# A nanobody against a Fusarium RanBP2-type domain protein

The target was a RanBP2-type domain-containing protein from Fusarium, possibly a single domain of it.

Target sequence: MPLMERTTTVRDDHTHWKCVRPERNGGFCNTTMNMWENQCRKCAAIREPRFAFAMTREGHKLGVLGSVDIDNVEMWHYELET

Starting nanobody: EVQLVESGGGLVQPGGSLTLSCAASGFASSPDAVAWYRQAPGKKRELVAGIFSFGFTYYADSVKGRFTISRDNAKNSVYLQMNSLRAEDTAVYYCAAINASGPSTSSDDTYWGQGTLVTVSS

The two are predicted to dock like this:
């Protein structure tokens, strides 16, 4: 099982995020945004724990948004292997 | 070629239990997210449960406490344990999956199985 690093520091290669919210009537949003966009352009959801994957520009999954605190500081969970 | 195959459907009495399986093949690794949907005749398809990377899960309110989703990454399979079944759970159950890795592409990259029928009746 891969180890996870929890951090509020956004990795340099973490340039994008992907909304993976399950859609009510079928499928997943599966829409990629730049990190400076905190709202999904398809479903309009503000990125939220569980449903926002950390992505490189090349489309590699780095991790997932784990929590957002009251000051809107995001805690990212990054995979440490390979 | 990516494929999802559901199994485990059947006829069961009210109060009974079934385990559905969704076997994934053709992905480079395990799917990044898998969800179960169901559709009864004449009704809209509805989300039942989902399991995501790193172990996060989701359940529709109508099945919380009765259904459990789980994953076996070694077998590339996702399971839906359905307990305390009711007539209203009668439906064709579909698994849907995505691979979130890869270049940014269309939001329509969801893969679907062909479905497995669950009938809850006396």
């Amino acid at each position: 099982m891969p180890l996870m690093e929890r951090t509020t520091t956004v990795r340099d290669d973490h340039t994008h995020w992907k909304c993976v919210r399950p859609e009510r009537n079928g499928g997943f949003c599966n829409t990629t945004m730049n990190m400076w966009e905190n709202q999904c352009r398809k479903c309009a959801a503000i990125r939220e724990p569980r449903f926002a994957f950390a992505m490189t520009r090349e489309g590699h999954k780095l991790g997932v948004l784990g929590s957002v605190d009251i000051d809107n500081v995001e805690m990212w969970h990054y995979e440490l292997e390979t | 070629e990516v494929q999802l195959v559901e199994s485990g459907g059947g006829l069961v009495q009210p109060g009974g239990s079934l385990t559905l399986s969704c076997a994934a093949s053709g992905f480079a690794s395990s799917p990044d997210a898998v969800a179960w949907y169901r559709q009864a005749p004449g009704k809209k398809r509805e989300l039942v449960a989902g399991i995501f990377s790193f172990g996060f899960t989701y359940y529709a309110d109508s099945v919380k406490g009765r259904f459990t989703i789980s994953r076996d990454n070694a077998k590339n399979s996702v399971y839906l344990q359905m307990n305390s079944l009711r007539a209203e759970d009668t439906a064709v159950y579909y698994c849907a999956a995505i691979n979130a890795s890869g270049p940014s592409t269309s939001s329509d990259d969801t893969y679907w199985g062909q479905g497995t029928l669950v009938t809850v009746s006396s």

All structures and binding effects described here were computed, and none was measured. Residues are numbered sequentially along each chain, without an antibody numbering scheme.

The starting design sat with its framework against a target loop running from P22 to F28, which binder Y37, R45 and L47 held through hydrogen bonds to its backbone. Binder A33, A35, F52 and I98 surrounded target F28. In CDR2, binder F54 lay against target M4, G63, V64 and E79. Binder D32 in CDR1 formed a salt bridge with target K61, while CDR3 made hydrogen bonds to target K18, F28, K42 and G59. Each round began from the best design so far, called the working design.

## Round 1: A33L, P103S, S107P

In CDR1, A33 rested on target F28. In CDR3, P103 grazed target E58 and S107 hydrogen-bonded to target K42. The predicted effect was neutral, and the mutations were not kept. L33 additionally reached target V20, while proline gave up the hydrogen bond, so gains and losses may have cancelled.

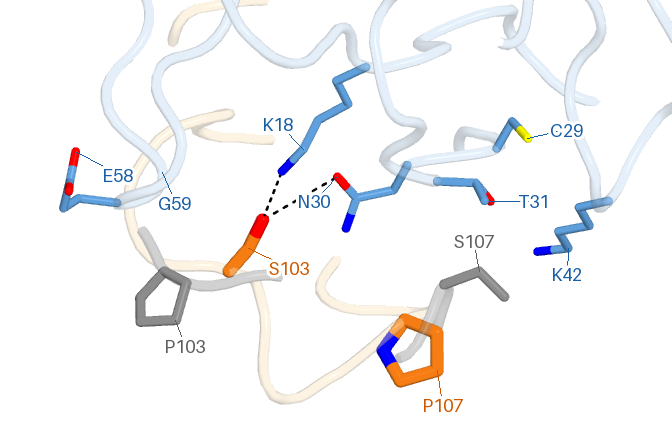
S107P and P103S near target K18, N30, K42 and E58, with old side chains gray, new ones orange and target residues blue. Throughout, dashed lines are the polar contacts of just the one model drawn; the text goes by what most predictions agree on, which may be fewer bonds.

## Round 2: D32E, S53I, A96K

Binder D32 and S53 both contacted target F53 and K61, and A96 in CDR3 brushed target F28. The variant was far inferior by the score. It could not be placed reliably, so contacts offer no explanation, although a lysine beside target F28 would plausibly be hard to bury.

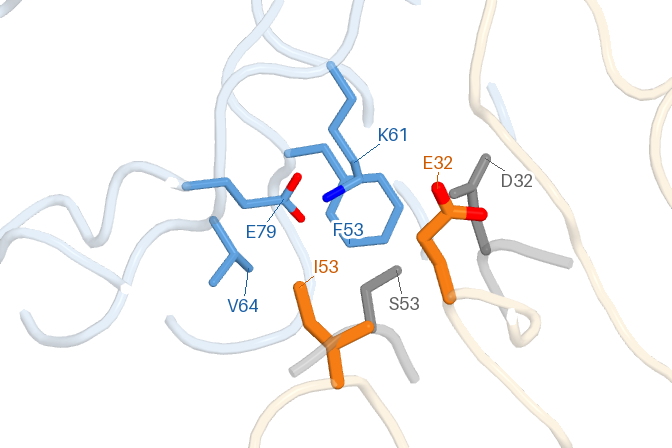
D32E and S53I with target F53, K61, V64 and E79.

## Round 3: A33L, S101D, P103S

Binder A33 touched target F28, while S101 and P103 skimmed the target surface around E58 to K61. The score was essentially unchanged, and the starting design stayed. L33 spread across target V20, F28 and F53, and D101 bonded to the target K61 backbone. Hydrogen bonds lost from binder L47 and S53 may have offset these gains.

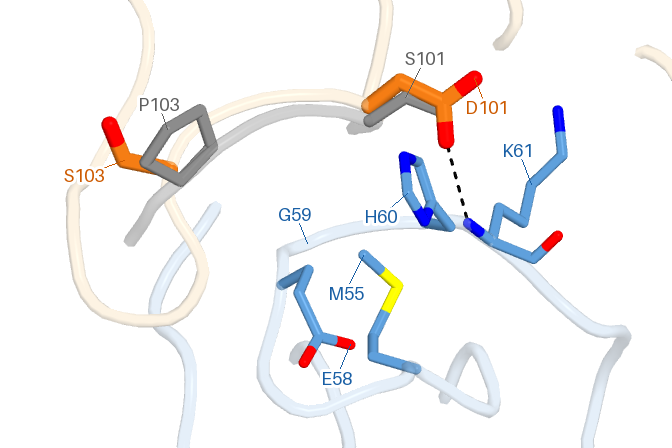
S101D and P103S with target M55, E58, G59 and K61.

## Round 4: P103S

Binder P103, in only marginal contact with target E58, was mutated alone. The change was computed to be neutral and was not retained. Serine made the same faint contact, suggesting that the interface depended little on this proline.

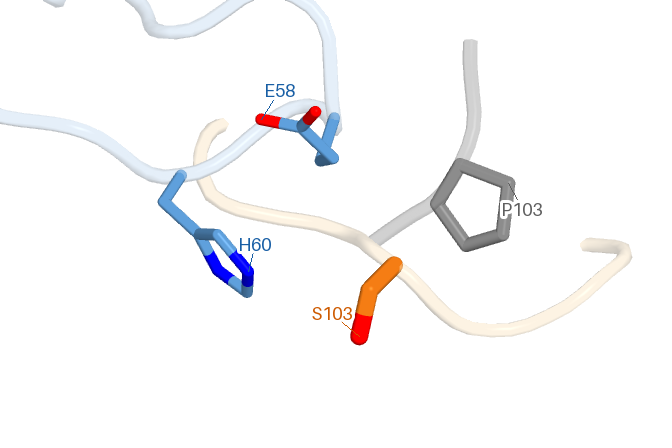
P103S near target E58 and H60, with the old binder laid onto the new pose.

## Round 5: I98A, S101D, P103S

In CDR3, I98 lay against target V20, F28 and N30, whereas S101 and P103 made only glancing contacts. Together the mutations were expected to hurt. A98 retained only target F28, D101 and S103 had no stable partners, and binder A100 lost target K18 and F53. Removing bulk without replacing it may have loosened the loop.

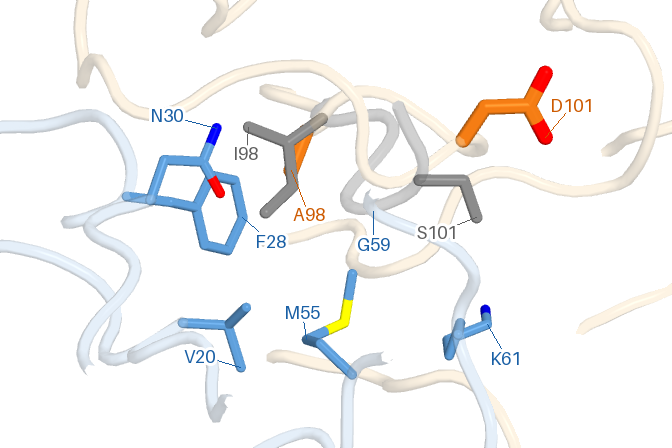
I98A and S101D with target V20, F28, N30 and K61.

## Round 6: A33V, A96V, A100N

Binder A33 and, faintly, A96 touched target F28. A100 rested on target F53 and bonded through its backbone to target K18. The variant was neither superior nor inferior by the score and was set aside. Both valines met target F28, and N100 bonded to target K18 but left F53. Binder F52 shifted away from target P22 and F28, so packing seems mainly to have been redistributed.

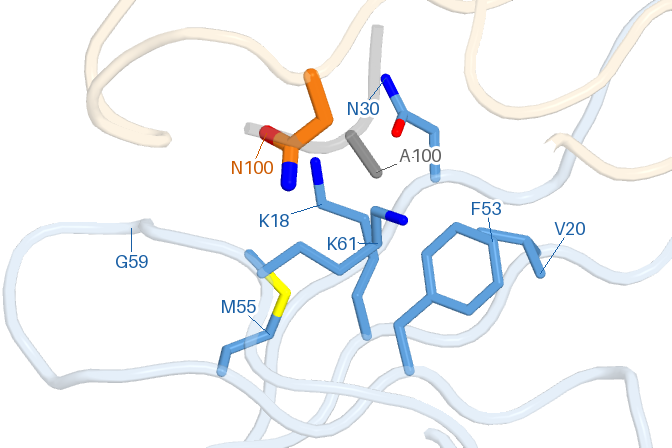
A100N with target K18, N30, F53 and K61.

## Round 7: F54K, I98W, S101W

Binder F54 covered the target patch around M4 and V64, I98 adjoined target F28, and S101 grazed target M55, G59 and K61. The predicted effect was strongly negative. No dependable pose emerged. A charge on the largely nonpolar patch or crowding by the tryptophans could have been responsible.

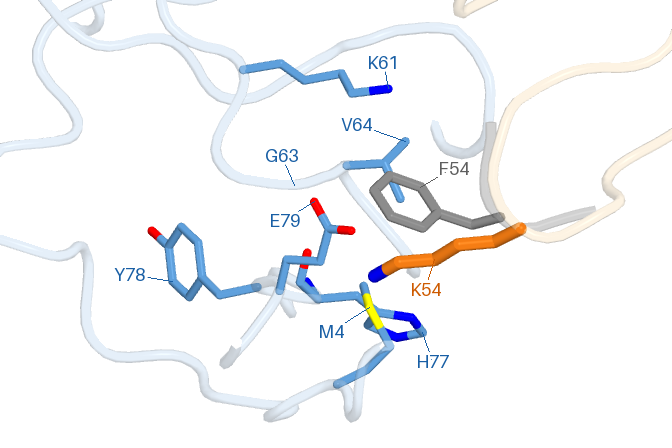
F54K near target M4, G63, V64 and E79, with the variant laid onto the earlier design's pose.

## Round 8: D32N, A35D, A100Y

Binder D32 paired with target K61, while A35 and A100 rested on target F28 and F53, respectively. This combination was computed to be highly unfavorable, and its placement was uncertain. It removed a salt-bridging charge, put a carboxylate beside an aromatic ring and enlarged a small contact residue, any of which might have been costly.

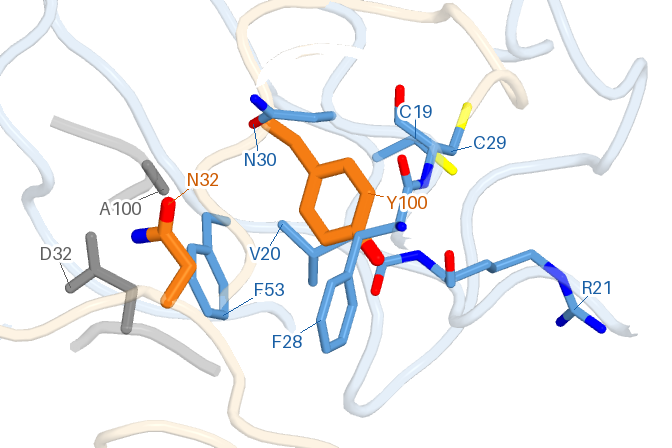
A100Y and D32N near target V20, F28, N30 and F53, with the variant laid onto the earlier design's pose.

## Round 9: D32N, F56Y, A100G

In CDR2, F56 leaned on target R50. Binder D32 engaged target F53 and K61, and A100 engaged target K18 and F53. The variant was inferior by the score, leaving the starting design in place. Without a trustworthy pose, the lost charge, added hydroxyl and missing methyl group all remained possible causes.

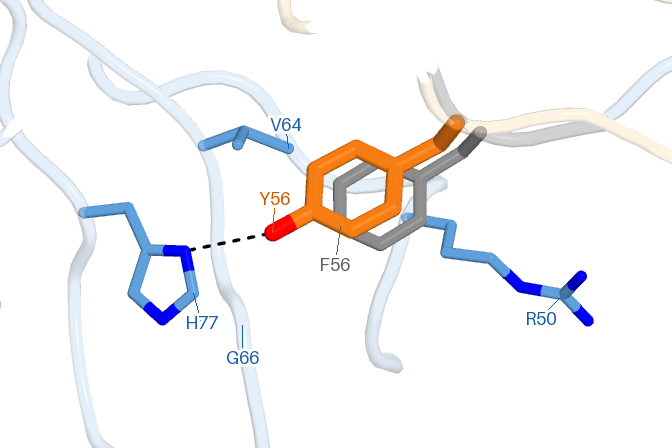
F56Y with target R50, V64, G66 and H77.

## Round 10: F52T

The ring of F52 in CDR2 lay against target P22, F28 and F51. Its replacement was expected to help greatly, and the variant became the working design.

T52 contacted target F53 instead. Its neighbors also gained partners: binder F54 reached target F53, Y58 reached target F51, and Y37 settled against target E23. The large ring had perhaps held the surfaces apart despite its own contacts, and the compact threonine probably let the surrounding residues fit more closely.

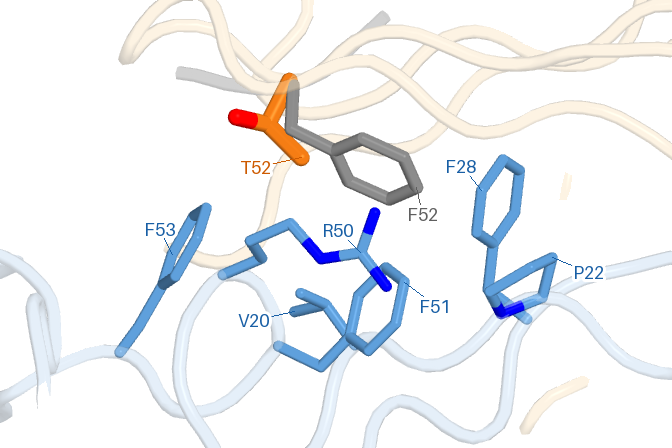
F52T with target P22, F28, F51 and F53.

## Round 11: A33L, I98A, S101D

Binder A33 touched only target F28, I98 spanned target V20, F28 and N30, and S101 lightly met target M55, G59 and K61. The predicted effect was positive, and all three mutations joined F52T in the working design.

L33 covered target V20, F28 and F53, while A98 kept F28. D101 formed a salt bridge with target K61 and a hydrogen bond to its backbone, although binder S53 lost its bond to that lysine. The backbone of binder N99 gained a bond to target N30. Leucine may have filled space vacated by isoleucine, which would fit the poorer result in round 5, where position 33 stayed small. That round also lacked T52, however, and no single mutation can be credited.

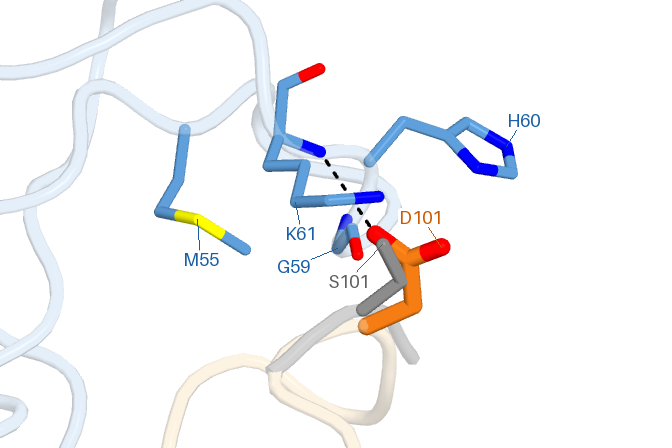
S101D with target M55, G59, H60 and K61.

## Round 12: A100G

Binder A100 sat on target F53, its backbone bonded to target K18. Removing its methyl group was computed to be unfavorable. Glycine kept the hydrogen bond but lost the packing, and the salt bridge from binder D101 to target K61 disappeared. Alanine probably both supplied a nonpolar contact and steadied the loop.

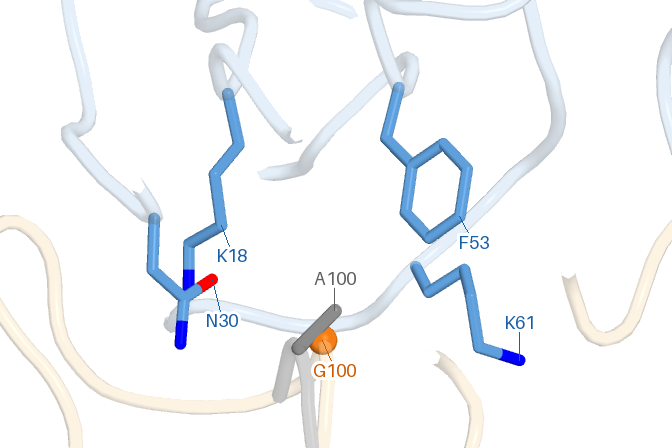
A100G with target K18, N30, F53 and K61.

## Round 13: A97F, N99Q, T110F

In CDR3, A97 brushed target F28, the N99 backbone bonded to target N30, and T110 lay on target G27 and F28. By the score, the variant was markedly inferior. F97 gained no contact, Q99 kept the backbone bond, and F110 shifted to target G26 and G27. Binder R45, Y58 and S104 each lost an interaction, suggesting that the added bulk disturbed the wider fit.

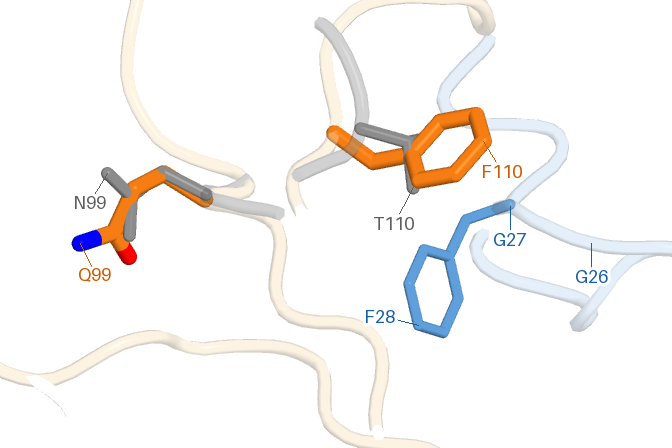
T110F and N99Q with target G26, G27 and F28.

## Round 14: L33A, P103T, S107P

Binder L33 bridged target V20, F28 and F53, while P103 and S107 only skirted the target. These mutations were expected to hurt. A33 reached only target F28, and neither new CDR3 residue held a contact. Binder A100 lost target K18 and F53, both of which binder D32 picked up. A cavity left by leucine is a plausible cause, although the loop mutations may have contributed.

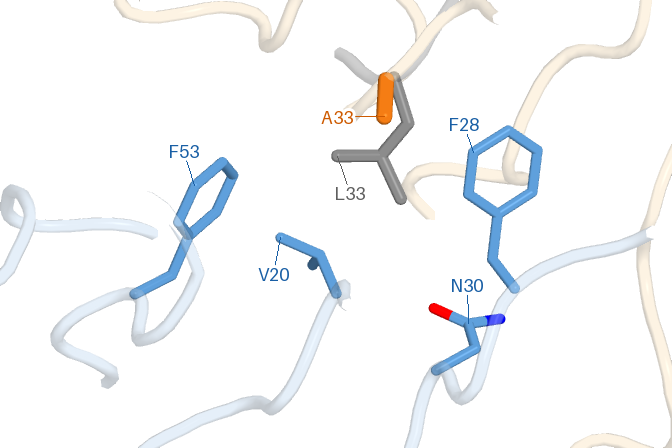
L33A with target V20, F28, N30 and F53.

## Round 15: L33H, F54M, T110Y

Binder L33 sat among target V20, F28 and F53, F54 covered target M4, F53, K61, G63 and V64, and T110 touched target G27 and F28. The predicted effect was large and negative. Y110 kept the same partners and H33 bonded to the target V20 backbone, but neither H33 nor M54 reached target F53. Binder D101 also lost its salt bridge. The new hydrogen bond apparently could not repay these losses.

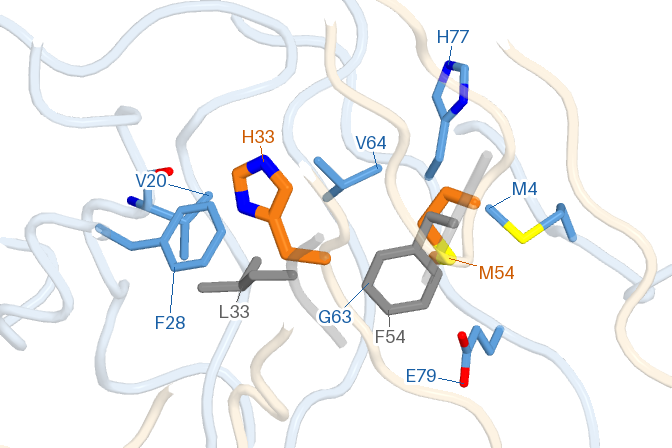
F54M and L33H with target M4, V20, F28 and V64.

## Round 16: L33A, S53D, S107P

Binder L33 contacted target V20, F28 and F53, S53 grazed target F53 and K61, and S107 grazed target C29, N30 and K42. The set was computed to be very unfavorable. D53 gained a salt bridge to target K61, but A33 kept only target F28, binder A100 lost its contacts, and D101 lost its hydrogen bond to the target backbone. Besides the thinner packing, another carboxylate near binder D32 and D101 may have concentrated too much negative charge.

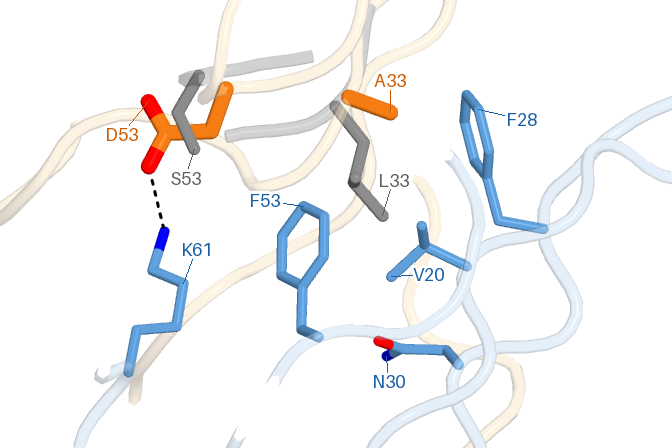
L33A and S53D with target V20, F28, F53 and K61.

## Round 17: D32R, S104N, D108N

Binder D32 was paired with target K61, S104 rested on target T32, and D108 had no stable partner. The variant was far inferior by the score. R32 made no lasting contact, while N104 added bonds to the backbone of target T56 and R57, and N108 brushed target K42. Reversing the charge beside target K61 is the likeliest cause, although it was not tested alone.

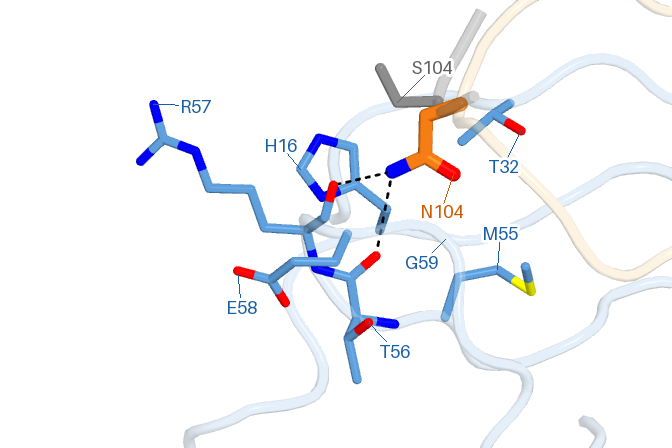
S104N with target T32, M55, T56 and R57.

## The resulting design: A33L, F52T, I98A, S101D

The best design overall was that of round 11. It was far superior to the start by the score, and its interface was predicted with confidence.

Final sequence: EVQLVESGGGLVQPGGSLTLSCAASGFASSPDLVAWYRQAPGKKRELVAGITSFGFTYYADSVKGRFTISRDNAKNSVYLQMNSLRAEDTAVYYCAAANADGPSTSSDDTYWGQGTLVTVSS

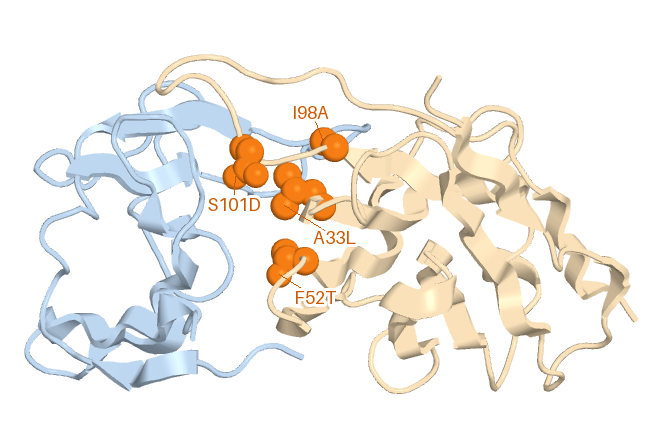
The final complex, with the target pale blue, the binder pale orange and the side chains changed by A33L, F52T, I98A and S101D as orange spheres.

## What this target wants from a binder

The predictions favored close, uncrowded packing on target V20, F28 and F53. The best arrangement combined binder L33 with small residues at 35 and 98, threonine at 52 and alanine at 100. The last two preferences rested on single mutations, whereas leucine appeared in an improved design only alongside T52, A98 and D101.

Around this center, the favored design placed acidic binder residues at 32 and 101 against target K61. Aromatic binder F54, F56 and Y58 covered the target surface around V64, R50 and F51. Framework Y37, R45, L47 and W112 held the target loop from P22 to G27, although they were never varied.

The predictions disfavored glycine at binder position 100. They also disfavored combinations that removed the negative charge at 32, added one at 53, put charges beside target F28, replaced binder L33 or F54, or brought large aromatic residues into CDR3. New hydrogen bonds and salt bridges did not rescue predicted binding when central contacts were lost.